# Reshaping an antibody against a HicB-like antitoxin

The surface this antibody covers is made of a helix, the exposed edge of a neighboring strand, and the loops beside them. It belongs to a bacterial protein containing a HicB-like antitoxin domain.

Target sequence: MSESQYEMIIYWDKTDNIYIADVPELPGCIAHGKSKKEALENAEKAVALWLKTAKEDGIQIPEPKGRLMYA

Starting antibody Fv: VH: QVQLVQSGAEVKKPGASVKVSCKASGYTFTDHPIHWVRQAPGQGLEWMGWISPRNELANYAQKVQGRVTMTADTSTSTAYMDLRSLRSDDTAVYYCARDYERRILDVWGQGTTVTVSS VL: DIVMTQTPLSLSVTPGQPASISCKSSQSQKHDFVLIRRYWYLQKPGQPPQLLIYEVSNRASGVPDRFSGSGSGTDFTLKISRVEAEDVGIYYCMQMLQIHGTFGQGTKVEIK

Structure prediction before any mutation:
Amino acid sequence: MSESQYEMIIYWDKTDNIYIADVPELPGCIAHGKSKKEALENAEKAVALWLKTAKEDGIQIPEPKGRLMYA
Amino acid sequence: QVQLVQSGAEVKKPGASVKVSCKASGYTFTDHPIHWVRQAPGQGLEWMGWISPRNELANYAQKVQGRVTMTADTSTSTAYMDLRSLRSDDTAVYYCARDYERRILDVWGQGTTVTVSS
Amino acid sequence: DIVMTQTPLSLSVTPGQPASISCKSSQSQKHDFVLIRRYWYLQKPGQPPQLLIYEVSNRASGVPDRFSGSGSGTDFTLKISRVEAEDVGIYYCMQMLQIHGTFGQGTKVEIK
Repeated sequence: MSESQYEMIIYWDKTDNIYIADVPELPGCIAHGKSKKEALENAEKAVALWLKTAKEDGIQIPEPKGRLMYA
Repeated sequence: QVQLVQSGAEVKKPGASVKVSCKASGYTFTDHPIHWVRQAPGQGLEWMGWISPRNELANYAQKVQGRVTMTADTSTSTAYMDLRSLRSDDTAVYYCARDYERRILDVWGQGTTVTVSS
Repeated sequence: DIVMTQTPLSLSVTPGQPASISCKSSQSQKHDFVLIRRYWYLQKPGQPPQLLIYEVSNRASGVPDRFSGSGSGTDFTLKISRVEAEDVGIYYCMQMLQIHGTFGQGTKVEIK
């Protein structure tokens, strides 16, 4: 499963003045950066960590489903 | 009027199992994970894990790994925590809590007292 | 293997005095790319816990403005500008690292 196949939502967080990259298909997988590019790069690392932890804990890894249609 | 209502108190013997229910209302159940947290008498809060009703993913704290199963029934908007092979140190109040967004536990159930004694 | 260390473990406060509770995470900076969320919960006597502060400094709905959170990195603080009798209880800091949660040991706040 490639880290790039999960949907990522990148947005500006006014509270911390930073970009957030949220990976909604992987609960709790959230990264940040000073730019959208940095947030994306960090999100790929965060996905890798999430998947490694999930494997160690025996969690079934969700299949990427493409564009998500929820808030 | 988001609300989590838990099942009633249980008294169990060592080696038995307990299944605590957590009925959700006032929101779309499948949009939000449920976390379980317990508190032994006179002790602090201990995170036990979470269940996502959307895709039935669950993750458990290491201390209870192998003895706990967390499930969700979307037709009744009810989450369950099943703890097996009970020991006296599992005596605690068990809480469910809604994960509103990004692990914000904004609404908690009233708690379910489980007493394990011989 | 994250430990959340709260200080102090107990406070006895005269009504109207300020209070400050500190929380330190043992989280190393190896995974600084992950957004780590920090929270404060209050458990009043005989009640379930309730959310006070999320994402370090944001007050939950209905929480009075005498409560404030601050901090960065591994250190964060809850302050009560003027403690009232209704603020009695045990305060817990909490951290989520992706799929794993950890509570601090709690700080009991009493009225002197």

Antibody residues carry H: for the heavy chain or L: for the light chain, and residues without a prefix are the target's. Numbering runs sequentially along each chain rather than following an antibody scheme. Every structure and binding verdict here is computed, not measured.

Each variant is built on the best design so far and compared with it.

## 1. L:H100R

L:H100, in CDR-L3, hydrogen-bonds to D57. After L:H100R, how well is the antibody predicted to bind?

Result: Probably about as well as before, so histidine stays. Arginine could in principle pair with aspartate, but the modelled complex is too uncertain to show whether it does.

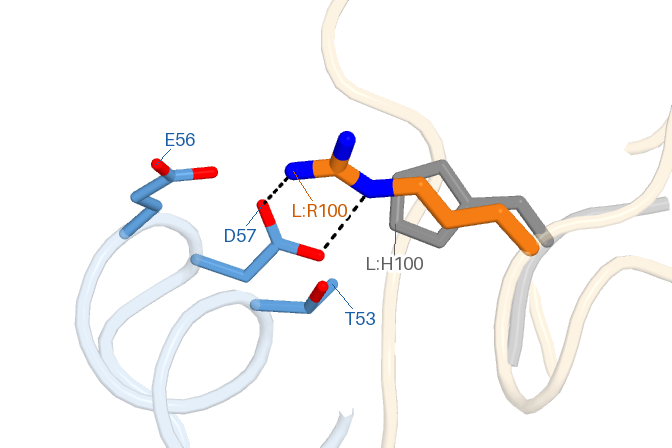
L:H100R near T53, E56 and D57, with the old side chain gray, the new one orange and target residues blue. Here and below, any dashes link polar atoms that lie close in one sampled model; the text goes by what most predictions agree on, which may be fewer bonds.

## 2. L:H31F

L:H31, in CDR-L1, rests against L49 on the helix. Is L:H31F positive, negative or null for predicted affinity?

Result: Null, most likely, and it is set aside. Phenylalanine also meets L49, suggesting that either ring serves. Elsewhere, H:R102 loses its hydrogen bond to Y11 and H:R103 its packing against P27.

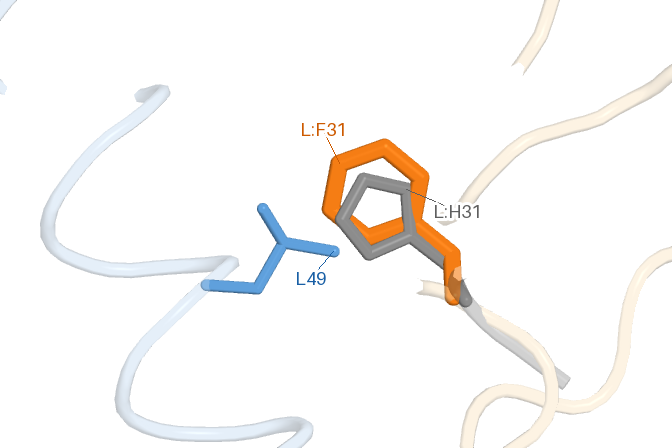
L:H31F beside L49.

## 3. L:F33Y

L:F33 lies along the helix, against N42, K45, A46 and L49. Is L:F33Y expected to make the antibody stickier?

Result: No, predicted binding is essentially unchanged, and phenylalanine stays. Tyrosine keeps these contacts except L49, so the shared ring probably does the work.

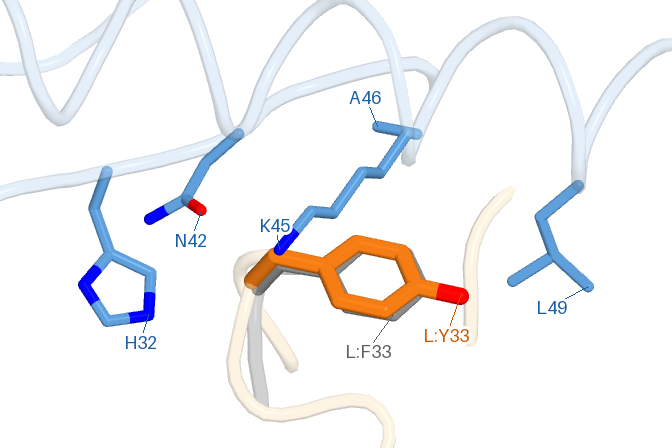
L:F33Y among H32, N42, K45, A46 and L49.

## 4. L:S57T and L:Q98G

L:S57, in CDR-L2, has no consistent target partner. L:Q98, in CDR-L3, touches G28, L49 and W50 and hydrogen-bonds to the backbone of A46 and W50. Imagine a version with L:S57T and L:Q98G: how would its predicted affinity compare?

Result: Lower affinity is predicted, and the pair is dropped. No reliable pose emerges. Losing glutamine's packing and hydrogen bonds is a plausible cause, though neither substitution is tested alone.

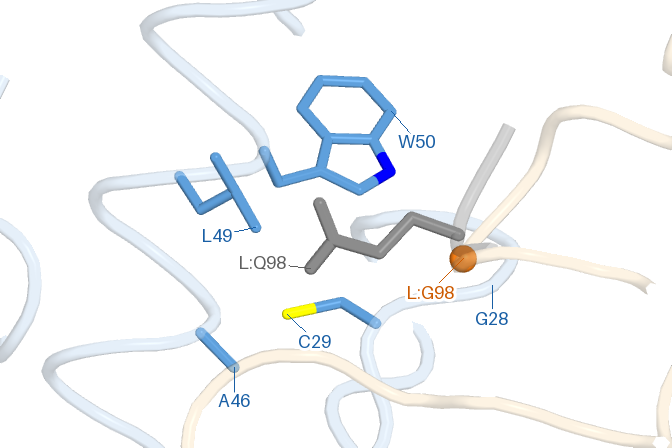
L:Q98G laid onto the earlier design's pose, near G28, A46, L49 and W50.

## 5. H:N55M and L:F33E

H:N55, in CDR-H2, grazes P62, while L:F33 covers part of the helix. If we introduce H:N55M and L:F33E, does predicted binding go down?

Result: Yes, it is predicted to drop, so neither is kept. The pose is uncertain. A charge in place of a ring may sit poorly against A46 and L49, but the methionine could also contribute.

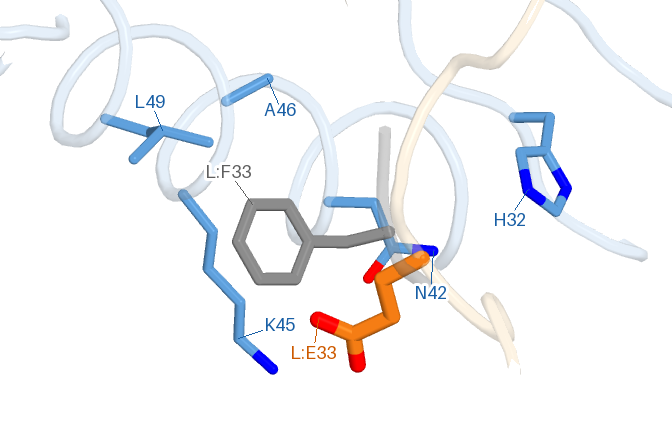
L:F33E laid onto the earlier design's pose, near N42, K45, A46 and L49.

## 6. H:L57G, L:L35T, L:Q98F and L:I99Q

H:L57 touches P27, W50, I59, Q60 and P62. L:L35 lies against I30, A31 and H32, pairing its backbone with I30. L:Q98 grips the helix around W50, and L:I99 meets W50 and T53. After these four substitutions, how well is the antibody predicted to bind?

Result: Probably less well, and all are discarded. There is no dependable pose to inspect. Removing several hydrophobic side chains plausibly weakens packing, but the blame cannot be divided.

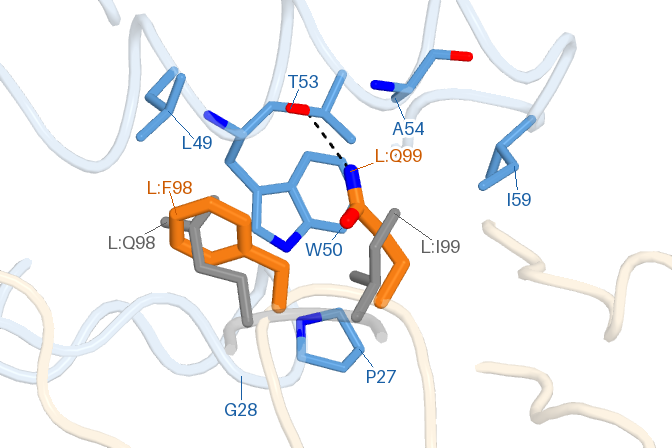
L:Q98F and L:I99Q near P27, L49, W50, T53 and I59.

## 7. H:R103P, L:V34L, L:L35F and L:R37K

H:R103, in CDR-H3, leans on P27 and hydrogen-bonds to its backbone. In CDR-L1, L:V34 touches A46, L:L35 lines the strand edge, and L:R37 makes no lasting contact. Is this set positive, negative or null for predicted affinity?

Result: Positive, most likely, making this the best design so far. L:F35 keeps the backbone bond to I30 and reaches I18 and I20. L:L34 still touches A46, L:K37 brushes I30, and H:P103 has no regular partner.

Nearby, L:F33 gains a backbone hydrogen bond with H32, L:R38 a salt bridge with D16, and L:V56 contact with T15. H:L57 releases P62, and H:R102 releases Y11 and I30. Better coverage of the isoleucine patch could explain the gain, though no substitution is isolated.

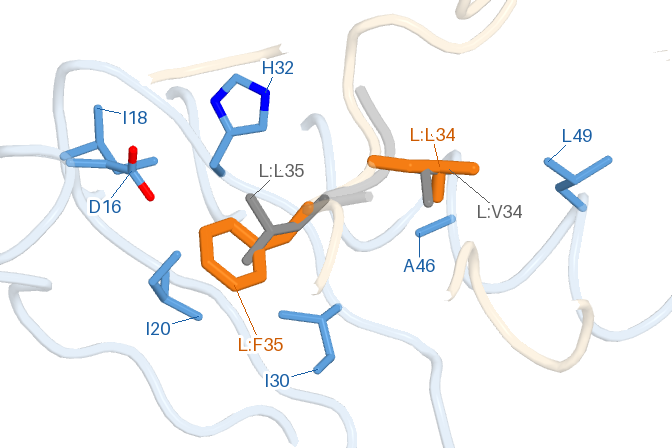
L:L35F and L:V34L near I18, I20, I30, H32 and A46.

## 8. L:F33D and L:F35W

L:F33 rests on N42, K45 and A46, and L:F35 on I18, I20, I30 and A31. Picture the antibody with L:F33D and L:F35W: how would its predicted affinity compare?

Result: Far lower affinity is predicted, so both phenylalanines stay. The complex cannot be placed reliably. Aspartate, like glutamate earlier, may be a poor replacement for a ring, and tryptophan may be too bulky for its site.

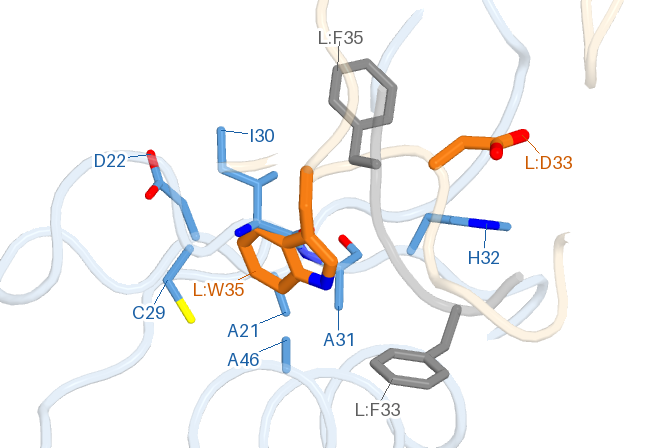
L:F35W and L:F33D laid onto the earlier design's pose, near D22, I30, H32 and A46.

## 9. H:R102I

H:R102 now forms a salt bridge with D22. Is H:R102I expected to make the antibody stickier?

Result: No, predicted binding is about the same, and arginine stays. Isoleucine settles against P27 and L:Q98 gains L49, while L:F35 loses I18. New packing may offset the missing salt bridge.

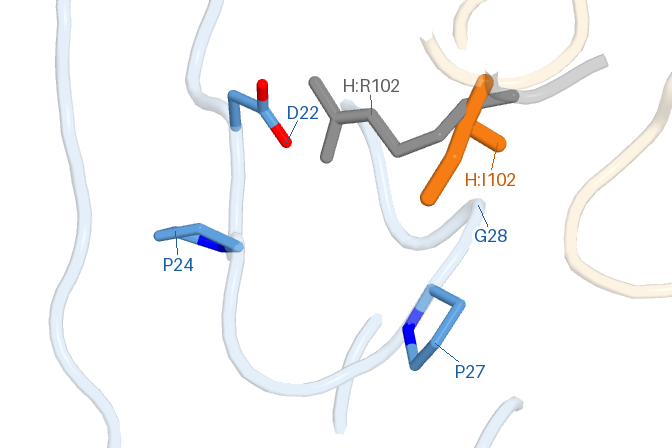
H:R102I near D22, P24, P27 and G28.

## 10. L:R38K

L:R38 forms a salt bridge with D16. If we introduce L:R38K, does predicted binding go down?

Result: No, it is predicted to hold steady, and the design stays as it is. Lysine makes no lasting contact. L:F35 trades I18 for D16 and H32, L:Q98 gains L49, and L:V56 leaves T15. The salt bridge appears dispensable.

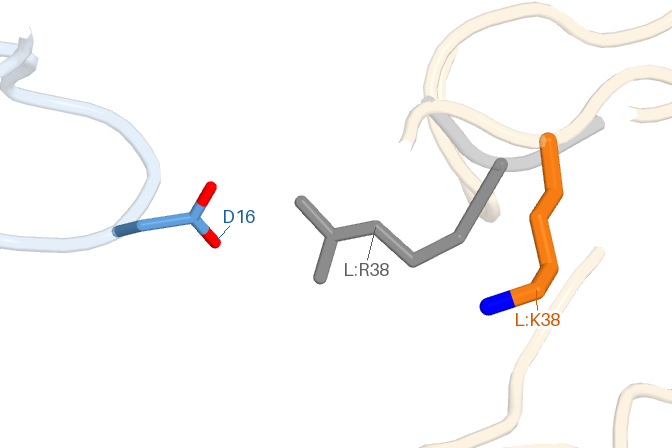
L:R38K near D16.

## 11. L:R38S

L:R38S replaces the same D16 partner with a small, uncharged residue. How well is the antibody predicted to bind afterward?

Result: Probably about as well as before, so arginine remains. Serine does not engage the target. Again L:F35 gains H32, L:Q98 gains L49 and L:V56 loses T15. Together, these variants suggest that this position needs no positive charge.

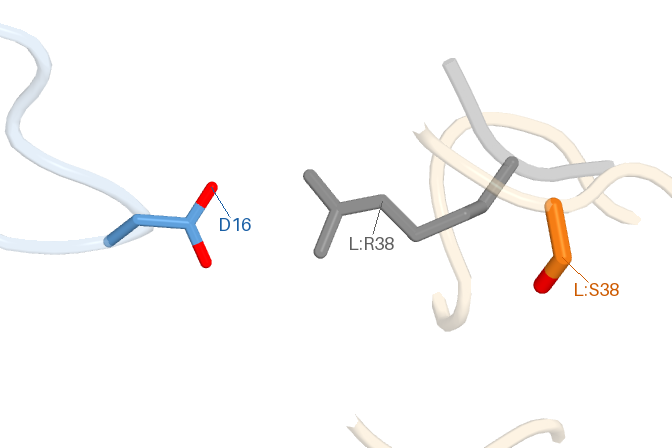
L:R38S near D16.

## 12. H:H32Y, H:L57G, L:H31I and L:F35P

H:H32, in CDR-H1, has no regular target contact. H:L57 touches I59 and Q60, L:H31 touches L49, and L:F35 covers the isoleucine patch while bonding to I30's backbone. Is this set positive, negative or null for predicted affinity?

Result: Strongly negative, most likely, and none is kept. No trustworthy pose is available. Proline lacks both an aromatic ring and a backbone NH, so it could disrupt packing and strand pairing. H:L57G also appeared in an earlier losing set and may share responsibility.

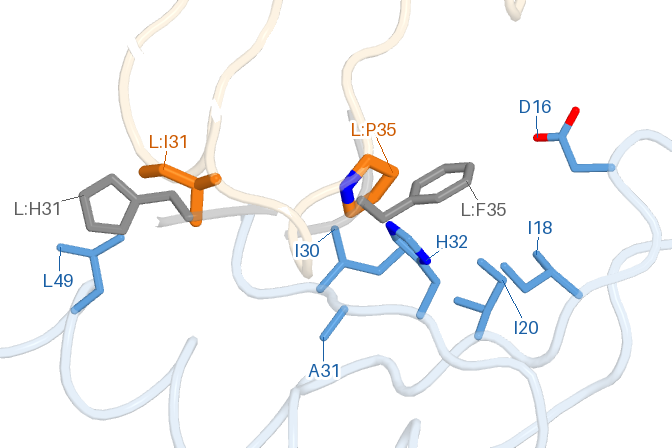
L:F35P and L:H31I near I18, I20, I30, H32 and L49.

## 13. L:L34H and L:K37A

L:L34 sits against A46, and L:K37 just brushes I30. Are L:L34H and L:K37A expected to make the antibody stickier?

Result: No, it is predicted to be far less sticky, and both are dropped. The pose is unresolved. Polar histidine may fit badly against A46, or lysine may matter more than its faint contact suggests.

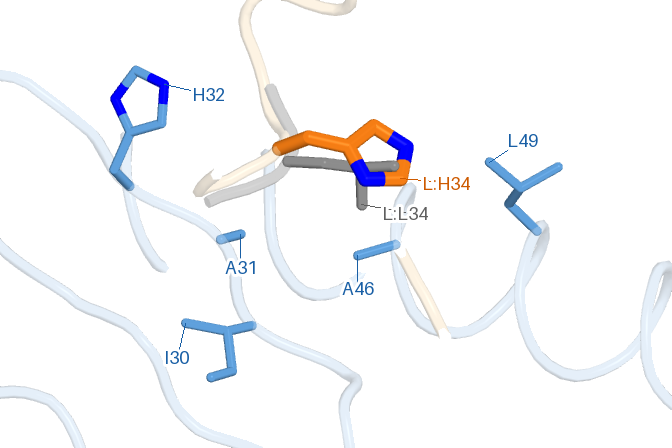
L:L34H among I30, A31, H32, A46 and L49.

## 14. H:E101R

H:E101, in CDR-H3, has no consistent target partner. Imagine reversing its charge with H:E101R alone: how would predicted affinity compare?

Result: Higher affinity is predicted, and this becomes the best design so far. H:R101 forms a salt bridge with D22, and the pose shifts. H:R54 now pairs with E7 and touches P24, while H:N55 hydrogen-bonds to E25's backbone. CDR-L1 gives up its backbone bonds to I30 and H32.

The gain belongs to this substitution, probably because a positive side chain suits this acidic area better than a negative one.

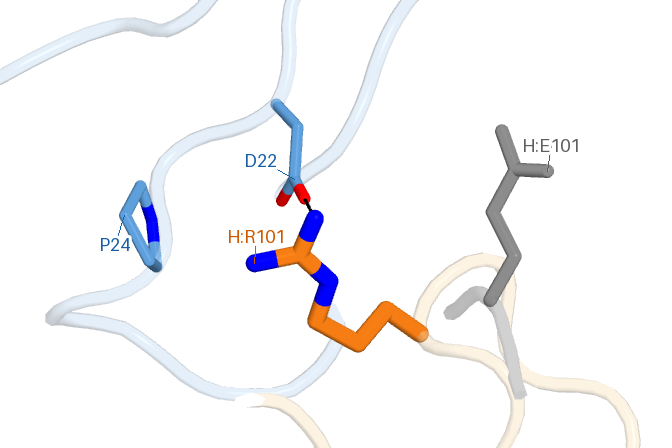
H:E101R near D22 and P24, with the old binder laid onto the new pose.

## 15. L:K30E

L:K30, in CDR-L1, makes no lasting target contact. If we introduce L:K30E, does predicted binding go down?

Result: No, it is predicted to hold steady, and lysine stays. Glutamate finds no partner either, although H:R102 loses contact with I30. This charge is probably too far from the target to matter.

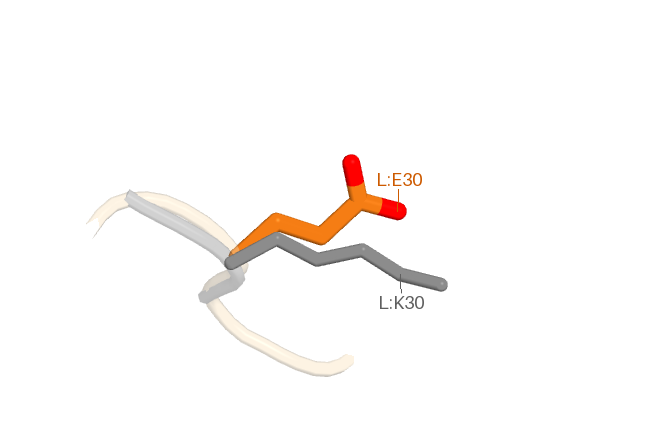
L:K30E, with no target residue close enough to draw.

## 16. L:K37Q

L:K37 now grazes G28. After L:K37Q, how well is the antibody predicted to bind?

Result: Probably about as well as before, so lysine remains. Glutamine also grazes G28. H:R101 gains P24 and L:Q98 bonds to A46's backbone, while L:F35 loses I18. The charge seems unnecessary, which casts some suspicion on L:L34H in variant 13, although both the pose and the replacement differ.

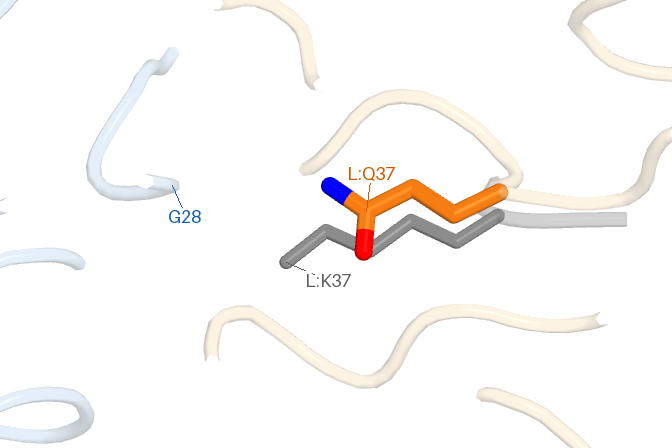
L:K37Q beside G28.

## 17. H:S52N and L:H100R

H:S52, in CDR-H2, only skims P27, while L:H100 touches and hydrogen-bonds to D57. Are H:S52N and L:H100R together positive, negative or null for predicted affinity?

Result: Positive, most likely, and both enter the best design so far. H:N52 hydrogen-bonds to P24's backbone and rests on P27, whereas L:R100 merely brushes D57. H:L57 trades P27 for Q60. Asparagine's extra reach is a plausible explanation, since L:H100R alone made little difference, but that test used a different background.

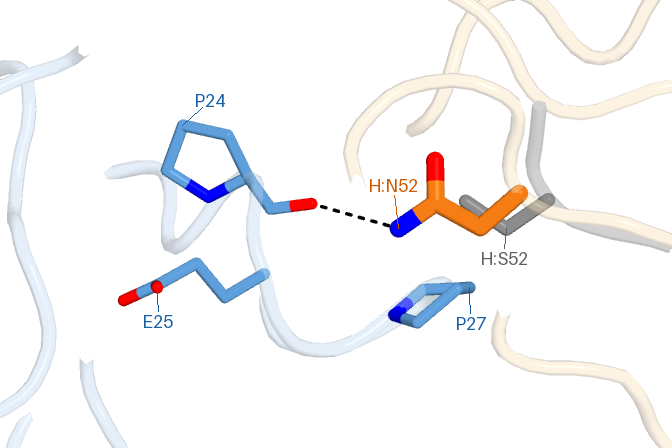
H:S52N near P24, E25 and P27.

## 18. H:R54F

H:R54 now lies against P24 and L68. Is H:R54F expected to make the antibody stickier?

Result: No, predicted binding is about the same, and arginine stays. Phenylalanine touches P24 and E25, suggesting that packing against P24 matters more here than charge.

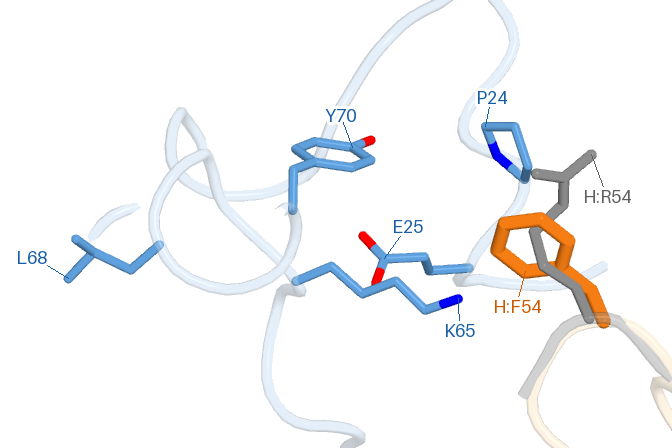
H:R54F near P24, E25, L68 and Y70.

## The final design and what the target wants

Variant 17 is the best overall. It carries H:S52N, H:E101R, H:R103P, L:V34L, L:L35F, L:R37K and L:H100R. It is predicted to bind far better than the start, with moderate confidence in the modelled interface.

Final sequence: VH: QVQLVQSGAEVKKPGASVKVSCKASGYTFTDHPIHWVRQAPGQGLEWMGWINPRNELANYAQKVQGRVTMTADTSTSTAYMDLRSLRSDDTAVYYCARDYRRPILDVWGQGTTVTVSS VL: DIVMTQTPLSLSVTPGQPASISCKSSQSQKHDFLFIKRYWYLQKPGQPPQLLIYEVSNRASGVPDRFSGSGSGTDFTLKISRVEAEDVGIYYCMQMLQIRGTFGQGTKVEIK

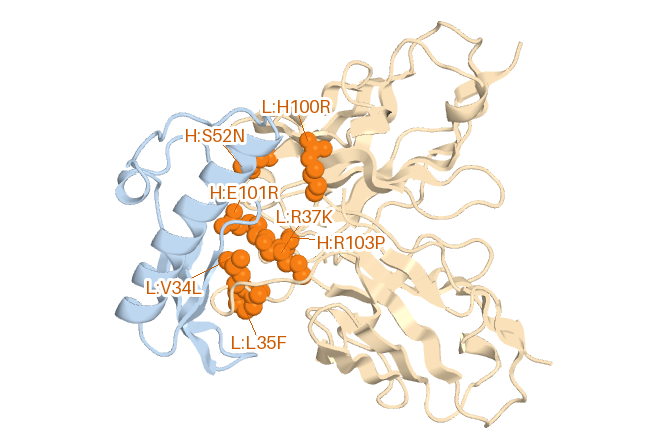
The final complex, with the target pale blue, the binder pale orange and side chains that differ from the start as orange spheres.

On the light chain, the predictions favor hydrophobic coverage of the helix and strands. That means an aromatic ring at L:33 against N42, K45 and A46, an aliphatic residue at L:34 against A46, and phenylalanine at L:35 over I20 and I30. L:Q98, L:I99 and H:L57 cover the region around W50 and T53.

On the heavy chain, they favor arginine at H:101 facing D22, the only gain traced to a single substitution. They also support, less directly, asparagine at H:52 bonding to the backbone of the loop from P24 to P27, which H:N55, H:W50 and H:P33 also contact.

The predictions disfavor variants with an acid at L:33, histidine at L:34, threonine, tryptophan or proline at L:35, or glycine at H:57 or L:98. Each came with other substitutions, so these are cautions rather than isolated effects. The replacements tried at L:30, L:38, H:54 and H:102 change predicted binding little, even where they remove a salt bridge, so a contact seen in a model is not necessarily one the design depends on.